# Interface mutations in a nanobody against a nucleoside 2-deoxyribosyltransferase

The starting design is a 118-residue nanobody modelled against nucleoside 2-deoxyribosyltransferase from a Chloroflexota bacterium. Every structure and outcome here comes from prediction, with no binding tested experimentally. Residues are numbered sequentially along each chain, not by an antibody scheme.

Target: MPKIYVAGPLFTEGQRWLLERVDAVCQKAGFETYLPHRDAGLFDRDSDSSFFFQQDLRQLQEAAAVVAVLNGDDVDSGTAWEMGYFYAVKGGPIVGYVHDTRKPHPRAQLNPMVVGSLHALVHDLEALAEVLAGLKKA

Starting design: QVQLQESGGGLVQAGGSLRLSCAASGTSVKINYMGWYRQAPGKERELVAGINIRGITNYADSVKSRFTISRDNAKNTVYLQMNSLKPEDTAVYYCAAQEYSEGLTEYWGQGTQVTVSS

Folding the sequences together gives this model.
């Protein structure tokens, strides 16, 4: 079963809630998922950062695709790193999700290195579901 | 459908070499990514080496410099040359392949045993 790595910032309750909704759409499309805060836990200042890095890296190495939440002024650095790693070693696919009222145009203010790695960029959960249905059809 | 056919495993003494092969059949589409994973008893499966369609490779730190992955894109076949084998390399080795041009799909071989005796 192909597994989707669900990437995005997870520092606030709102960020984690959005990632859980994105994760649910991936599961409804028929994919197994890895969701870092659900499956590895939350990093805090008492955590061993090497543990979280190795756990997430193992899951990226197993993953067949990445779905990345790109909301915010800049893409979260951990998310961008995960995207770059996955693109380099697996070649994709990476599906970007942006639903952020501060970004009224789909590609406004996204770094070209981020955009260039994407198989698709979507702006709502319905569009995400459509892209994932296309990826499931094999 | 796509089938992965593995070969080349077996028993070897420490310091020896093995070459694993994995051929993907049943598709006209070139495979985007092929790789080798291993699982020792009581341990989680881990990446050993991977190679994408452009020839970009990735290795686990524990096998870097000792193992070499290569591929023949015309045959959709991946090879793992395993040199300077150690008892800790003992595991079942799985071939995996991923593609997404006609939907996101992954394929796994049945596994081949590699046993390194001291």
């Amino acid at each position: 079963m192909p597994k989707i790595y669900v990437a995005g910032p997870l520092f606030t309750e709102g960020q984690r809630w959005l990632l859980e909704r994105v994760d649910a759409v991936c599961q409804k499309a028929g994919f197994e998922t890895y969701l870092p805060h659900r499956d590895a836990g939350l990093f805090d200042r008492d955590s061993d950062s090497s543990f979280f890095f190795q756990q997430d890296l193992r899951q990226l190495q197993e993953a067949a695709a990445v779905v990345a939440v790109l909301n915010g002024d800049d893409v979260d650095s951990g998310t961008a790193w995960e995207m770059g790693y996955f693109y380099a070693v697996k070649g994709g696919p990476i599906v970007g999700y942006v639903h952020d009222t501060r970004k009224p145009h789909p590609r406004a203010q996204l770094n070209p290195m981020v955009v260039g790695s994407l198989h698709a960029l979507v702006h709502d959960l319905e569009a995400l579901a459509e892209v994932l249905a296309g990826l499931k059809k094999a | 459908q796509v089938q992965l056919q593995e070969s080349g495993g077996g028993l070897v003494q420490a310091g020896g070499s093995l070459r694993l092969s994995c051929a993907a059949s049943g598709t006209s589409v070139k495979i985007n990514y092929m790789g080798w994973y291993r699982q020792a008893p009581g341990k989680e499966r881990e990446l050993v080496a991977g190679i994408n369609i452009r020839g970009i490779t990735n290795y686990a730190d524990s096998v870097k410099s000792r193992f070499t992955i290569s591929r023949d894109n015309a045959k959709n076949t991946v090879y793992l040359q395993m040199n300077s084998l150690k008892p800790e390399d003992t595991a079942v080795y799985y071939c995996a392949a991923q593609e997404y041009s006609e939907g996101l799909t992954e394929y796994w071989g049945q596994g081949t045993q590699v046993t390194v005796s001291s």

The nanobody's CDR3 lies across target P2, F31, A64, K90–P93 and L135. CDR1 and CDR2 meet the helix bearing target Y85, A88 and V89. In the framework, E44 and R45 form salt bridges with target R58 and E62, while Y37 and L47 contact target Q61.

Each variant is compared with the baseline, the best design so far, and its mutations are kept only if it surpasses that design.

## Y100→N and L104→F

In CDR3, Y100 hydrogen-bonds to the backbone of target G91 and rests on G92 and P93. L104 sits among target P2, F31, A64, P93 and L135, sharing a backbone hydrogen bond with the last. The variant is far inferior by the score and has no reliable pose. Asparagine may cover too little surface, or phenylalanine may crowd the hydrophobic pocket.

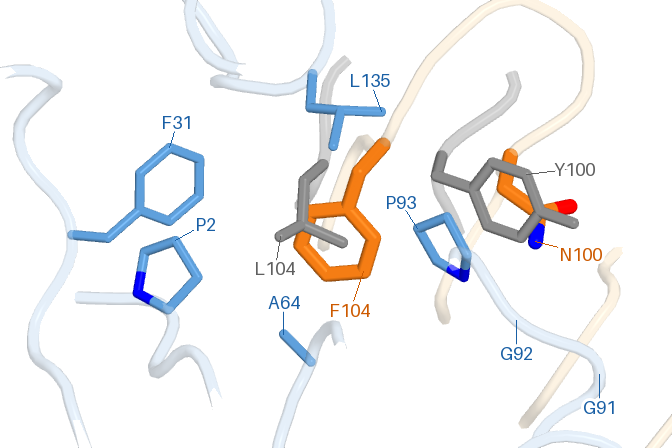
L104→F and Y100→N near target P2, F31, G91–P93 and L135, with old side chains gray, new ones orange and target residues blue. These views use one predicted model apiece and draw its polar contacts as dashes; some don't hold up in repeat predictions, and the text doesn't count them.

## Y33→I, E102→P and E106→R

Y33 in CDR1 lies against target V89 and K90. In CDR3, E102 grazes target K137 and E106 contacts target P2. These mutations are expected to hurt badly, and the binder's placement becomes uncertain. Losing a ring, constraining the loop and reversing a charge are all possible causes.

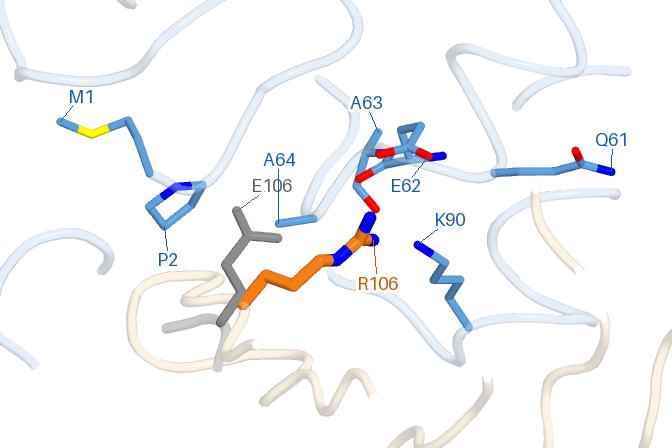
E106→R, overlaid on the baseline pose, near target M1, P2 and E62.

## N52→Y and L104→F

N52 in CDR2 hydrogen-bonds to the backbone of target A88, and L104 occupies the pocket by target F31. The score places this variant far below the baseline, with no convincing complex. Two poor variants now share F104, which suggests crowding, although neither isolates it.

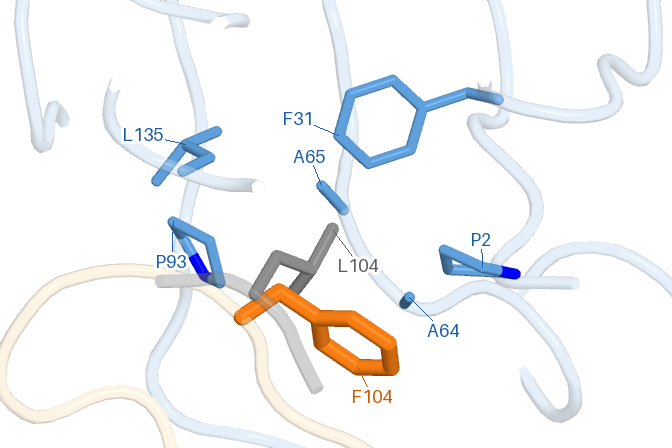
L104→F among target P2, F31, P93 and L135.

## G103→N and L104→M

G103 only brushes target G134, L135 and K137, next to the pocket residue L104. A large penalty is predicted, and no pose is dependable. The loop may need glycine's backbone freedom, or methionine may fit the pocket poorly.

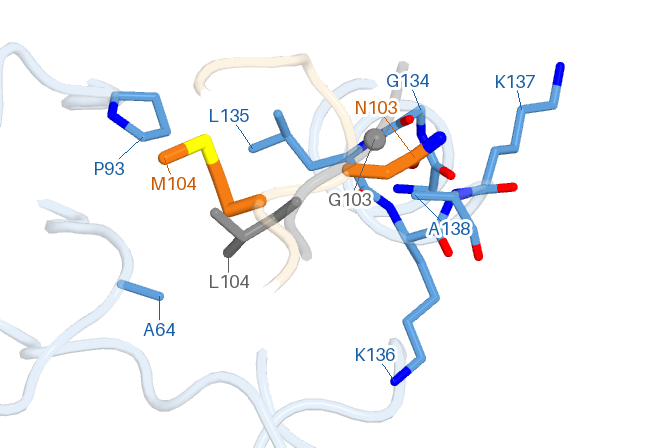
L104→M and G103→N, overlaid on the baseline pose, beside target P93 and G134–K137.

## N58→D and Y100→S

N58 in CDR2 hydrogen-bonds to target Y85 and touches V89, while Y100 covers target G91–P93. The pair is expected to hurt greatly, leaving the docking unresolved. Serine gives up the ring's broad surface, and aspartate may put an unpaired charge beside a hydrophobic residue.

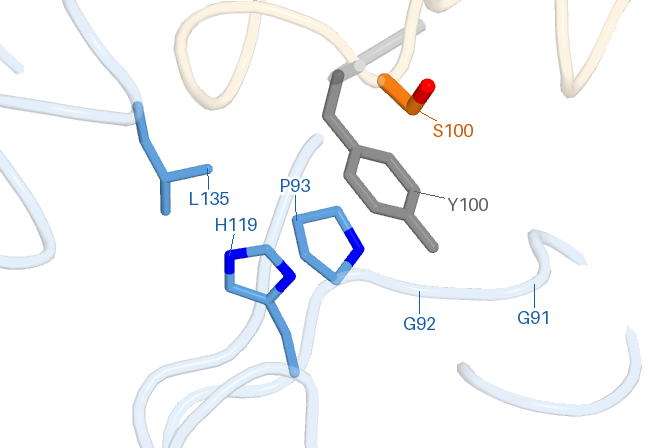
Y100→S, overlaid on the baseline pose, by target G91–P93.

## N52→T and Q98→Y

N52 bonds to the backbone of target A88. Q98 in CDR3 contacts target A64 and K90 and hydrogen-bonds to the lysine. By the score the variant is much inferior, and it lacks a credible pose. Both hydrogen-bonding amides are replaced together, so their effects cannot be separated.

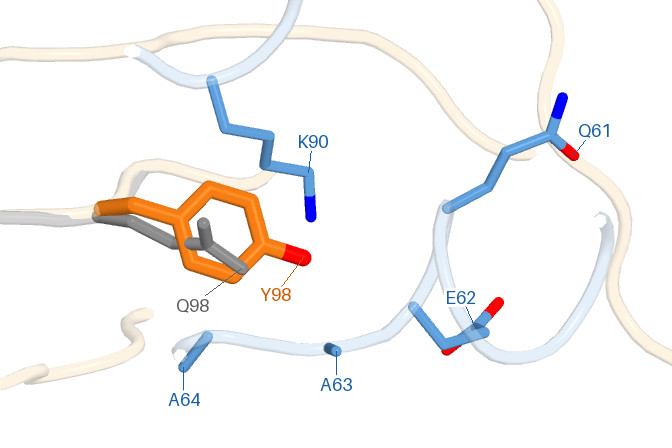
Q98→Y, overlaid on the baseline pose, near target E62, A64 and K90.

## L104→I and T105→Y

L104 fills the hydrophobic pocket, whereas its CDR3 neighbor T105 scarcely reaches target P2. This variant is superior by the score, and both mutations enter the baseline.

I104 keeps the backbone bond and all of leucine's packing partners except target A64. Y105 lies against target K137, and Y100 gains packing on target G91. Isoleucine probably preserves the pocket fit while tyrosine extends the interface, though their shares of the gain are unknown.

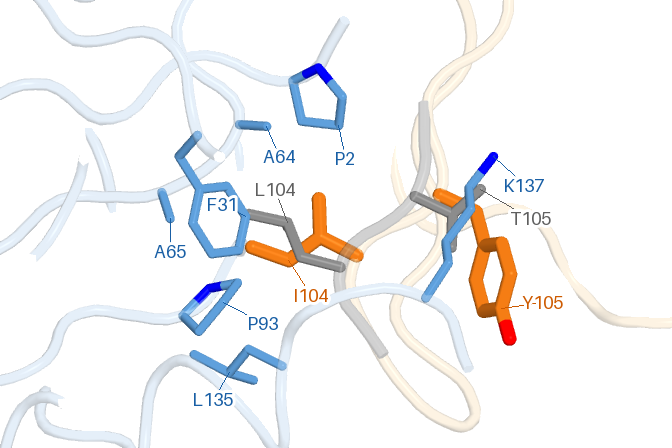
L104→I and T105→Y with target P2, F31, P93, L135 and K137.

## Y33→E, Y100→Q and Y105→E

These three tyrosines rest on target K90, G91–P93 and K137, respectively. Replacing them is expected to hurt severely, and the model finds no trustworthy pose. Glutamates could in principle pair with the lysines, but that apparently does not compensate for losing three rings.

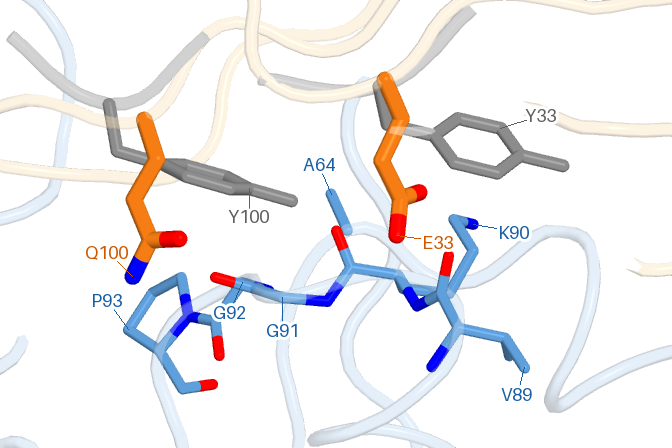
Y33→E and Y100→Q, overlaid on the baseline pose, near target V89–P93.

## Y33→Q, Y100→W and E106→F

Y33 contacts target K90, Y100 covers target G91–P93, and E106 touches target P2. The result is far inferior by the score, with the binder's position undetermined. Any of the three could be responsible, so this says little about tryptophan itself.

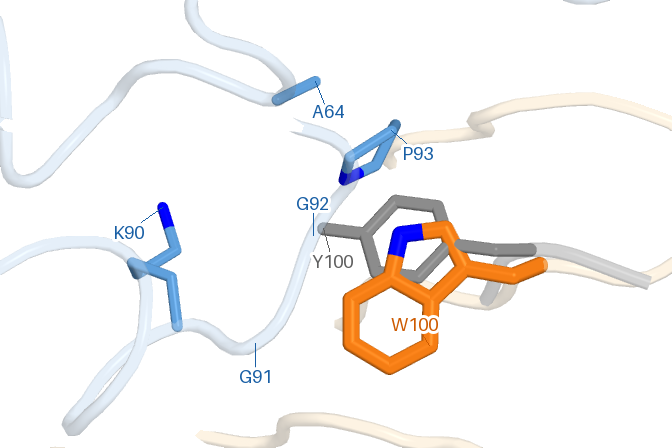
Y100→W, overlaid on the baseline pose, beside target A64 and K90–P93.

## Y105→F and Y107→T

Y105 lies against target K137, while Y107 in CDR3 has no persistent target contact. The mutations are expected to hurt, and the baseline stands.

F105 contacts target A138 instead, and T107 stays clear of the target. The E44 and R45 salt bridges and the N58 hydrogen bond disappear. These distant losses suggest a small shift of the binder, whose cause the contacts do not reveal.

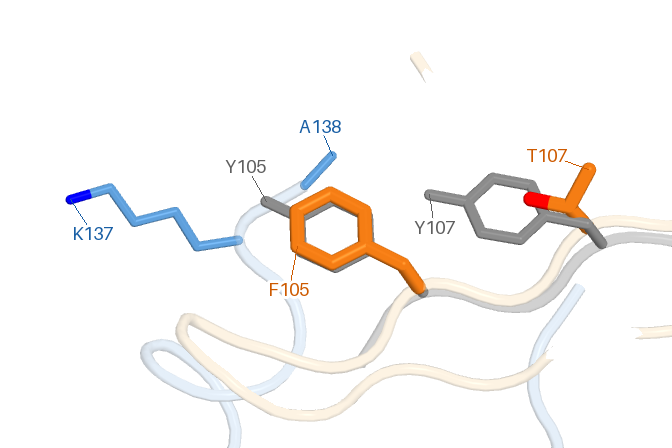
Y105→F and Y107→T near target K137 and A138.

## I56→V and Y100→W

I56 in CDR2 makes only glancing contact with target A88, and Y100 spans target G91–P93. This pair is expected to help, and both mutations are carried forward.

V56 meets target V89, and W100 extends the covered stretch to target K90. N52 and Q98 gain hydrogen bonds to the backbones of target V89 and E62, respectively, while the Y37 and N58 hydrogen bonds and the R45 salt bridge are lost. The broad indole plausibly suits the exposed backbone of two glycines, though V56 may contribute. Its earlier poor showing may therefore reflect the accompanying mutations.

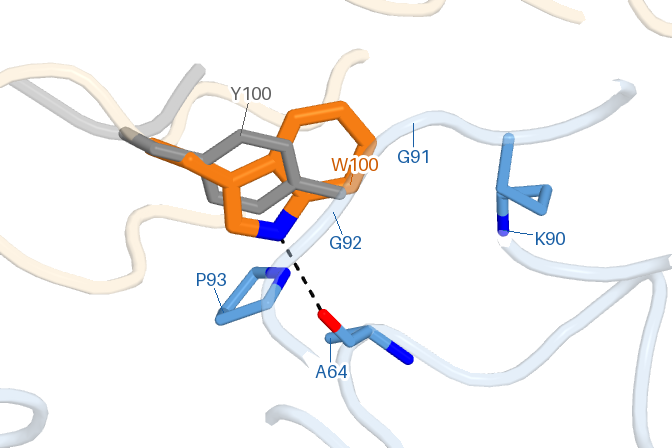
Y100→W against target A64 and K90–P93.

## Y33→H, G103→N and E106→Y

Y33 rests on target K90, G103 skims target G134 and L135, and E106 lightly touches target M1 and P2. The score rates the variant far inferior, and no pose emerges with confidence. All three positions have been changed in earlier poor variants, leaving the cause open.

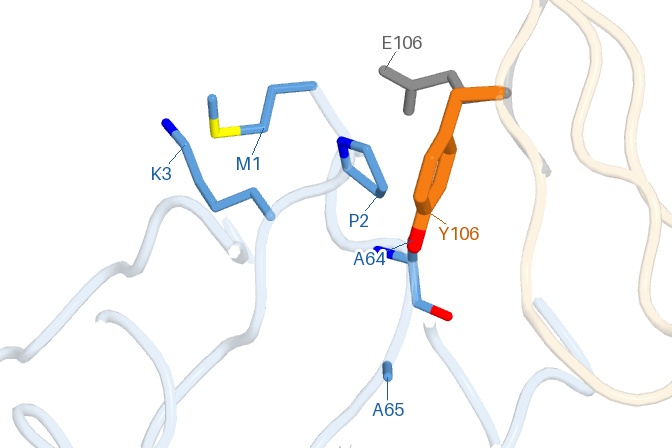
E106→Y, overlaid on the baseline pose, near target M1, P2 and K3.

## Y33→F, Q98→E and W100→Y

Y33 and W100 both touch target K90, and W100 continues across G91–P93. Q98 contacts target A64 and hydrogen-bonds to K90 and the E62 backbone. The combination is expected to hurt substantially.

F33 retains its contact, and E98 forms a salt bridge with target K90 but loses glutamine's other contacts. Y100 covers only target G92 and P93, and N52 loses its bond to target V89. One new charge pair seems a poor trade for this packing and backbone bonding.

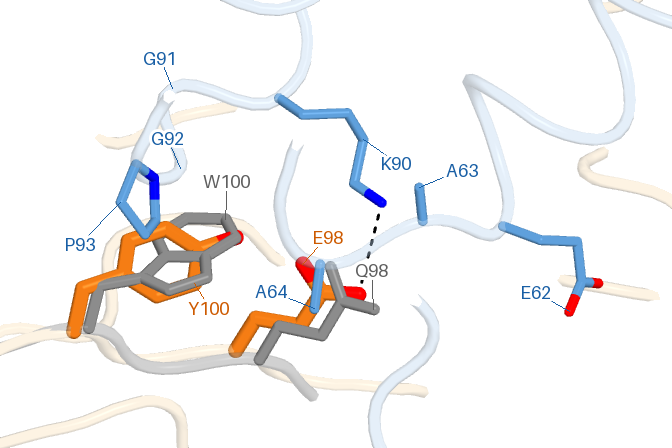
W100→Y and Q98→E near target E62, A64 and K90–P93.

## Y59→R and G103→F

Y59 in CDR2 makes no lasting target contact, and G103 grazes target G134 and L135. This variant falls far below the baseline by the score.

R59 also makes no steady contact. F103 reaches target K136 and K137, and W100 gains target H119. However, W100 loses target G91, I104 loses target F31, and N58 loses target V89. A side chain at 103 may displace the loop, consistent with both poor N103 variants, although R59 cannot be excluded.

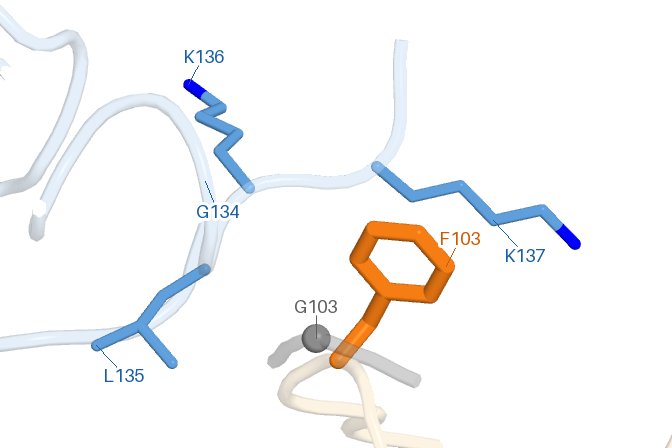
G103→F beside target G134–K137.

## Y33→R and V56→A

Y33 and V56 contact the adjacent target residues K90 and V89. Changing them is expected to hurt considerably, and the predicted complex is unreliable. Arginine would bring positive charge next to a lysine, while alanine offers less surface for packing.

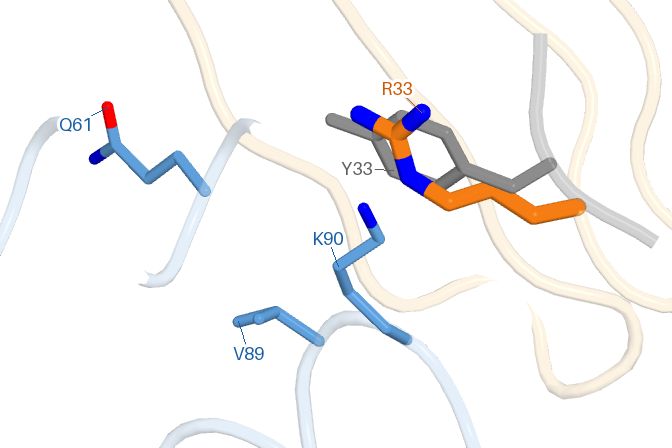
Y33→R near target Q61, V89 and K90.

## Q98→W, E99→D and S101→T

Q98 touches target A64 and hydrogen-bonds to K90 and the E62 backbone. Its CDR3 neighbors E99 and S101 have no steady target partners. The variant proves superior by the score and becomes the baseline with all three mutations.

W98 packs against target E62, A64 and K90, while D99 and T101 stay off the interface. Y37 regains its backbone bond to target Q61 and packs against it, and E44 adds packing on target R58. N52 loses both backbone bonds, and V56 leaves target V89.

Tryptophan is the likeliest contributor, lying along the aliphatic parts of the charged side chains, but it is not isolated. Tyrosine here fared poorly alongside N52→T, so a ring alone is no guarantee.

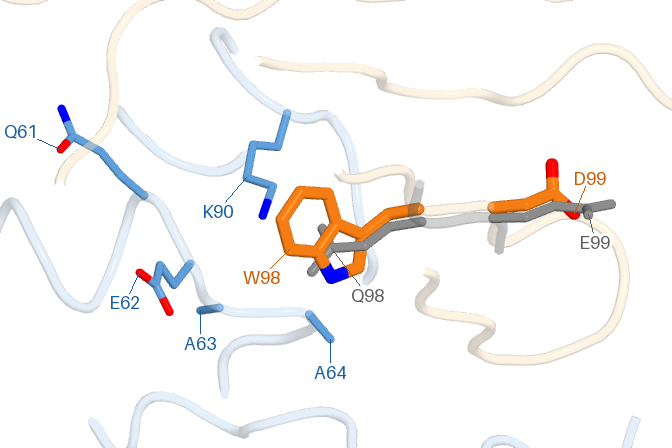
Q98→W and E99→D near target E62, A64 and K90.

## N52→L and W100→Q

N52 now only brushes target A88–K90. W100 covers target K90–P93 and hydrogen-bonds to the A64 backbone. A steep drop in the score marks this variant as inferior, and its pose is uncertain. Losing the indole is the more obvious cause, though every variant that replaces N52 also fares badly.

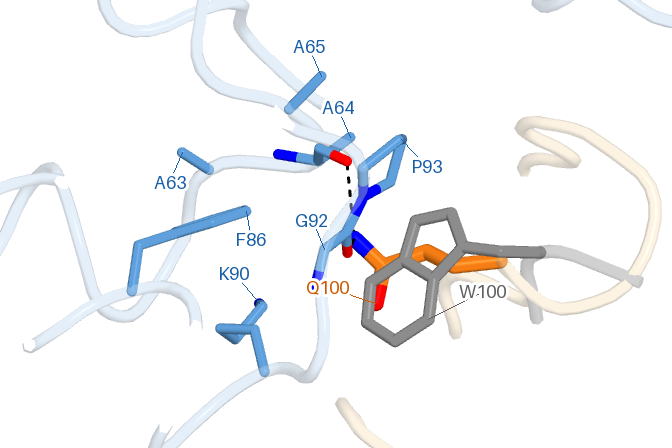
W100→Q beside target A64, K90, G92 and P93.

## The final design

The best design carries I56→V, Q98→W, E99→D, Y100→W, S101→T, L104→I and T105→Y. It is far superior to the start by the score, and its interface is confidently predicted.

Final design: QVQLQESGGGLVQAGGSLRLSCAASGTSVKINYMGWYRQAPGKERELVAGINIRGVTNYADSVKSRFTISRDNAKNTVYLQMNSLKPEDTAVYYCAAWDWTEGIYEYWGQGTQVTVSS

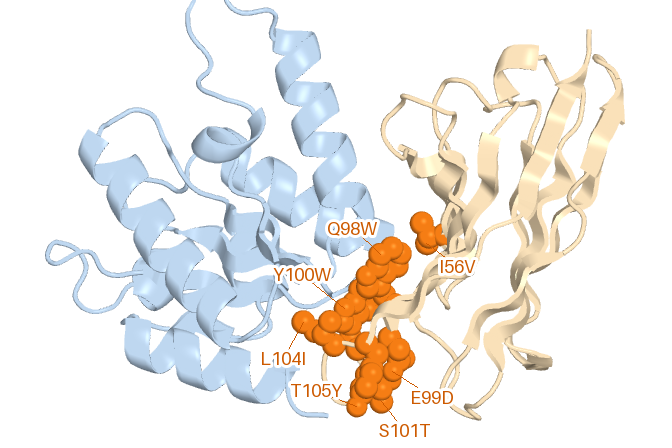
The whole final complex, with the target pale blue, the binder pale orange and side chains that differ from the start as orange spheres.

## What the predictions favor

The predictions favor broad packing from CDR3: tryptophan at 98 against target E62, A64 and K90, and tryptophan at 100 across target K90–P93. Position 104 suits a branched aliphatic side chain among target P2, F31, P93 and L135, with its backbone bonded to L135. Tyrosine at 105 reaches the target's C-terminus, finally packing on and hydrogen-bonding to A138.

Around this core, the favored design keeps Y33 on target V89 and K90, and N58 bonded to target Y85. Framework residues Y37, L47 and W108 pack against target Q61 or E62, while E44 and R45 pair with target R58 and E62.

The predictions disfavor nonaromatic polar residues at 100, phenylalanine or methionine at 104, and replacement of Y33, N52, G103 or E106. Added contacts, even a salt bridge, are not expected to help when central packing is lost. Because every variant combines mutations, these preferences remain inferences about individual positions.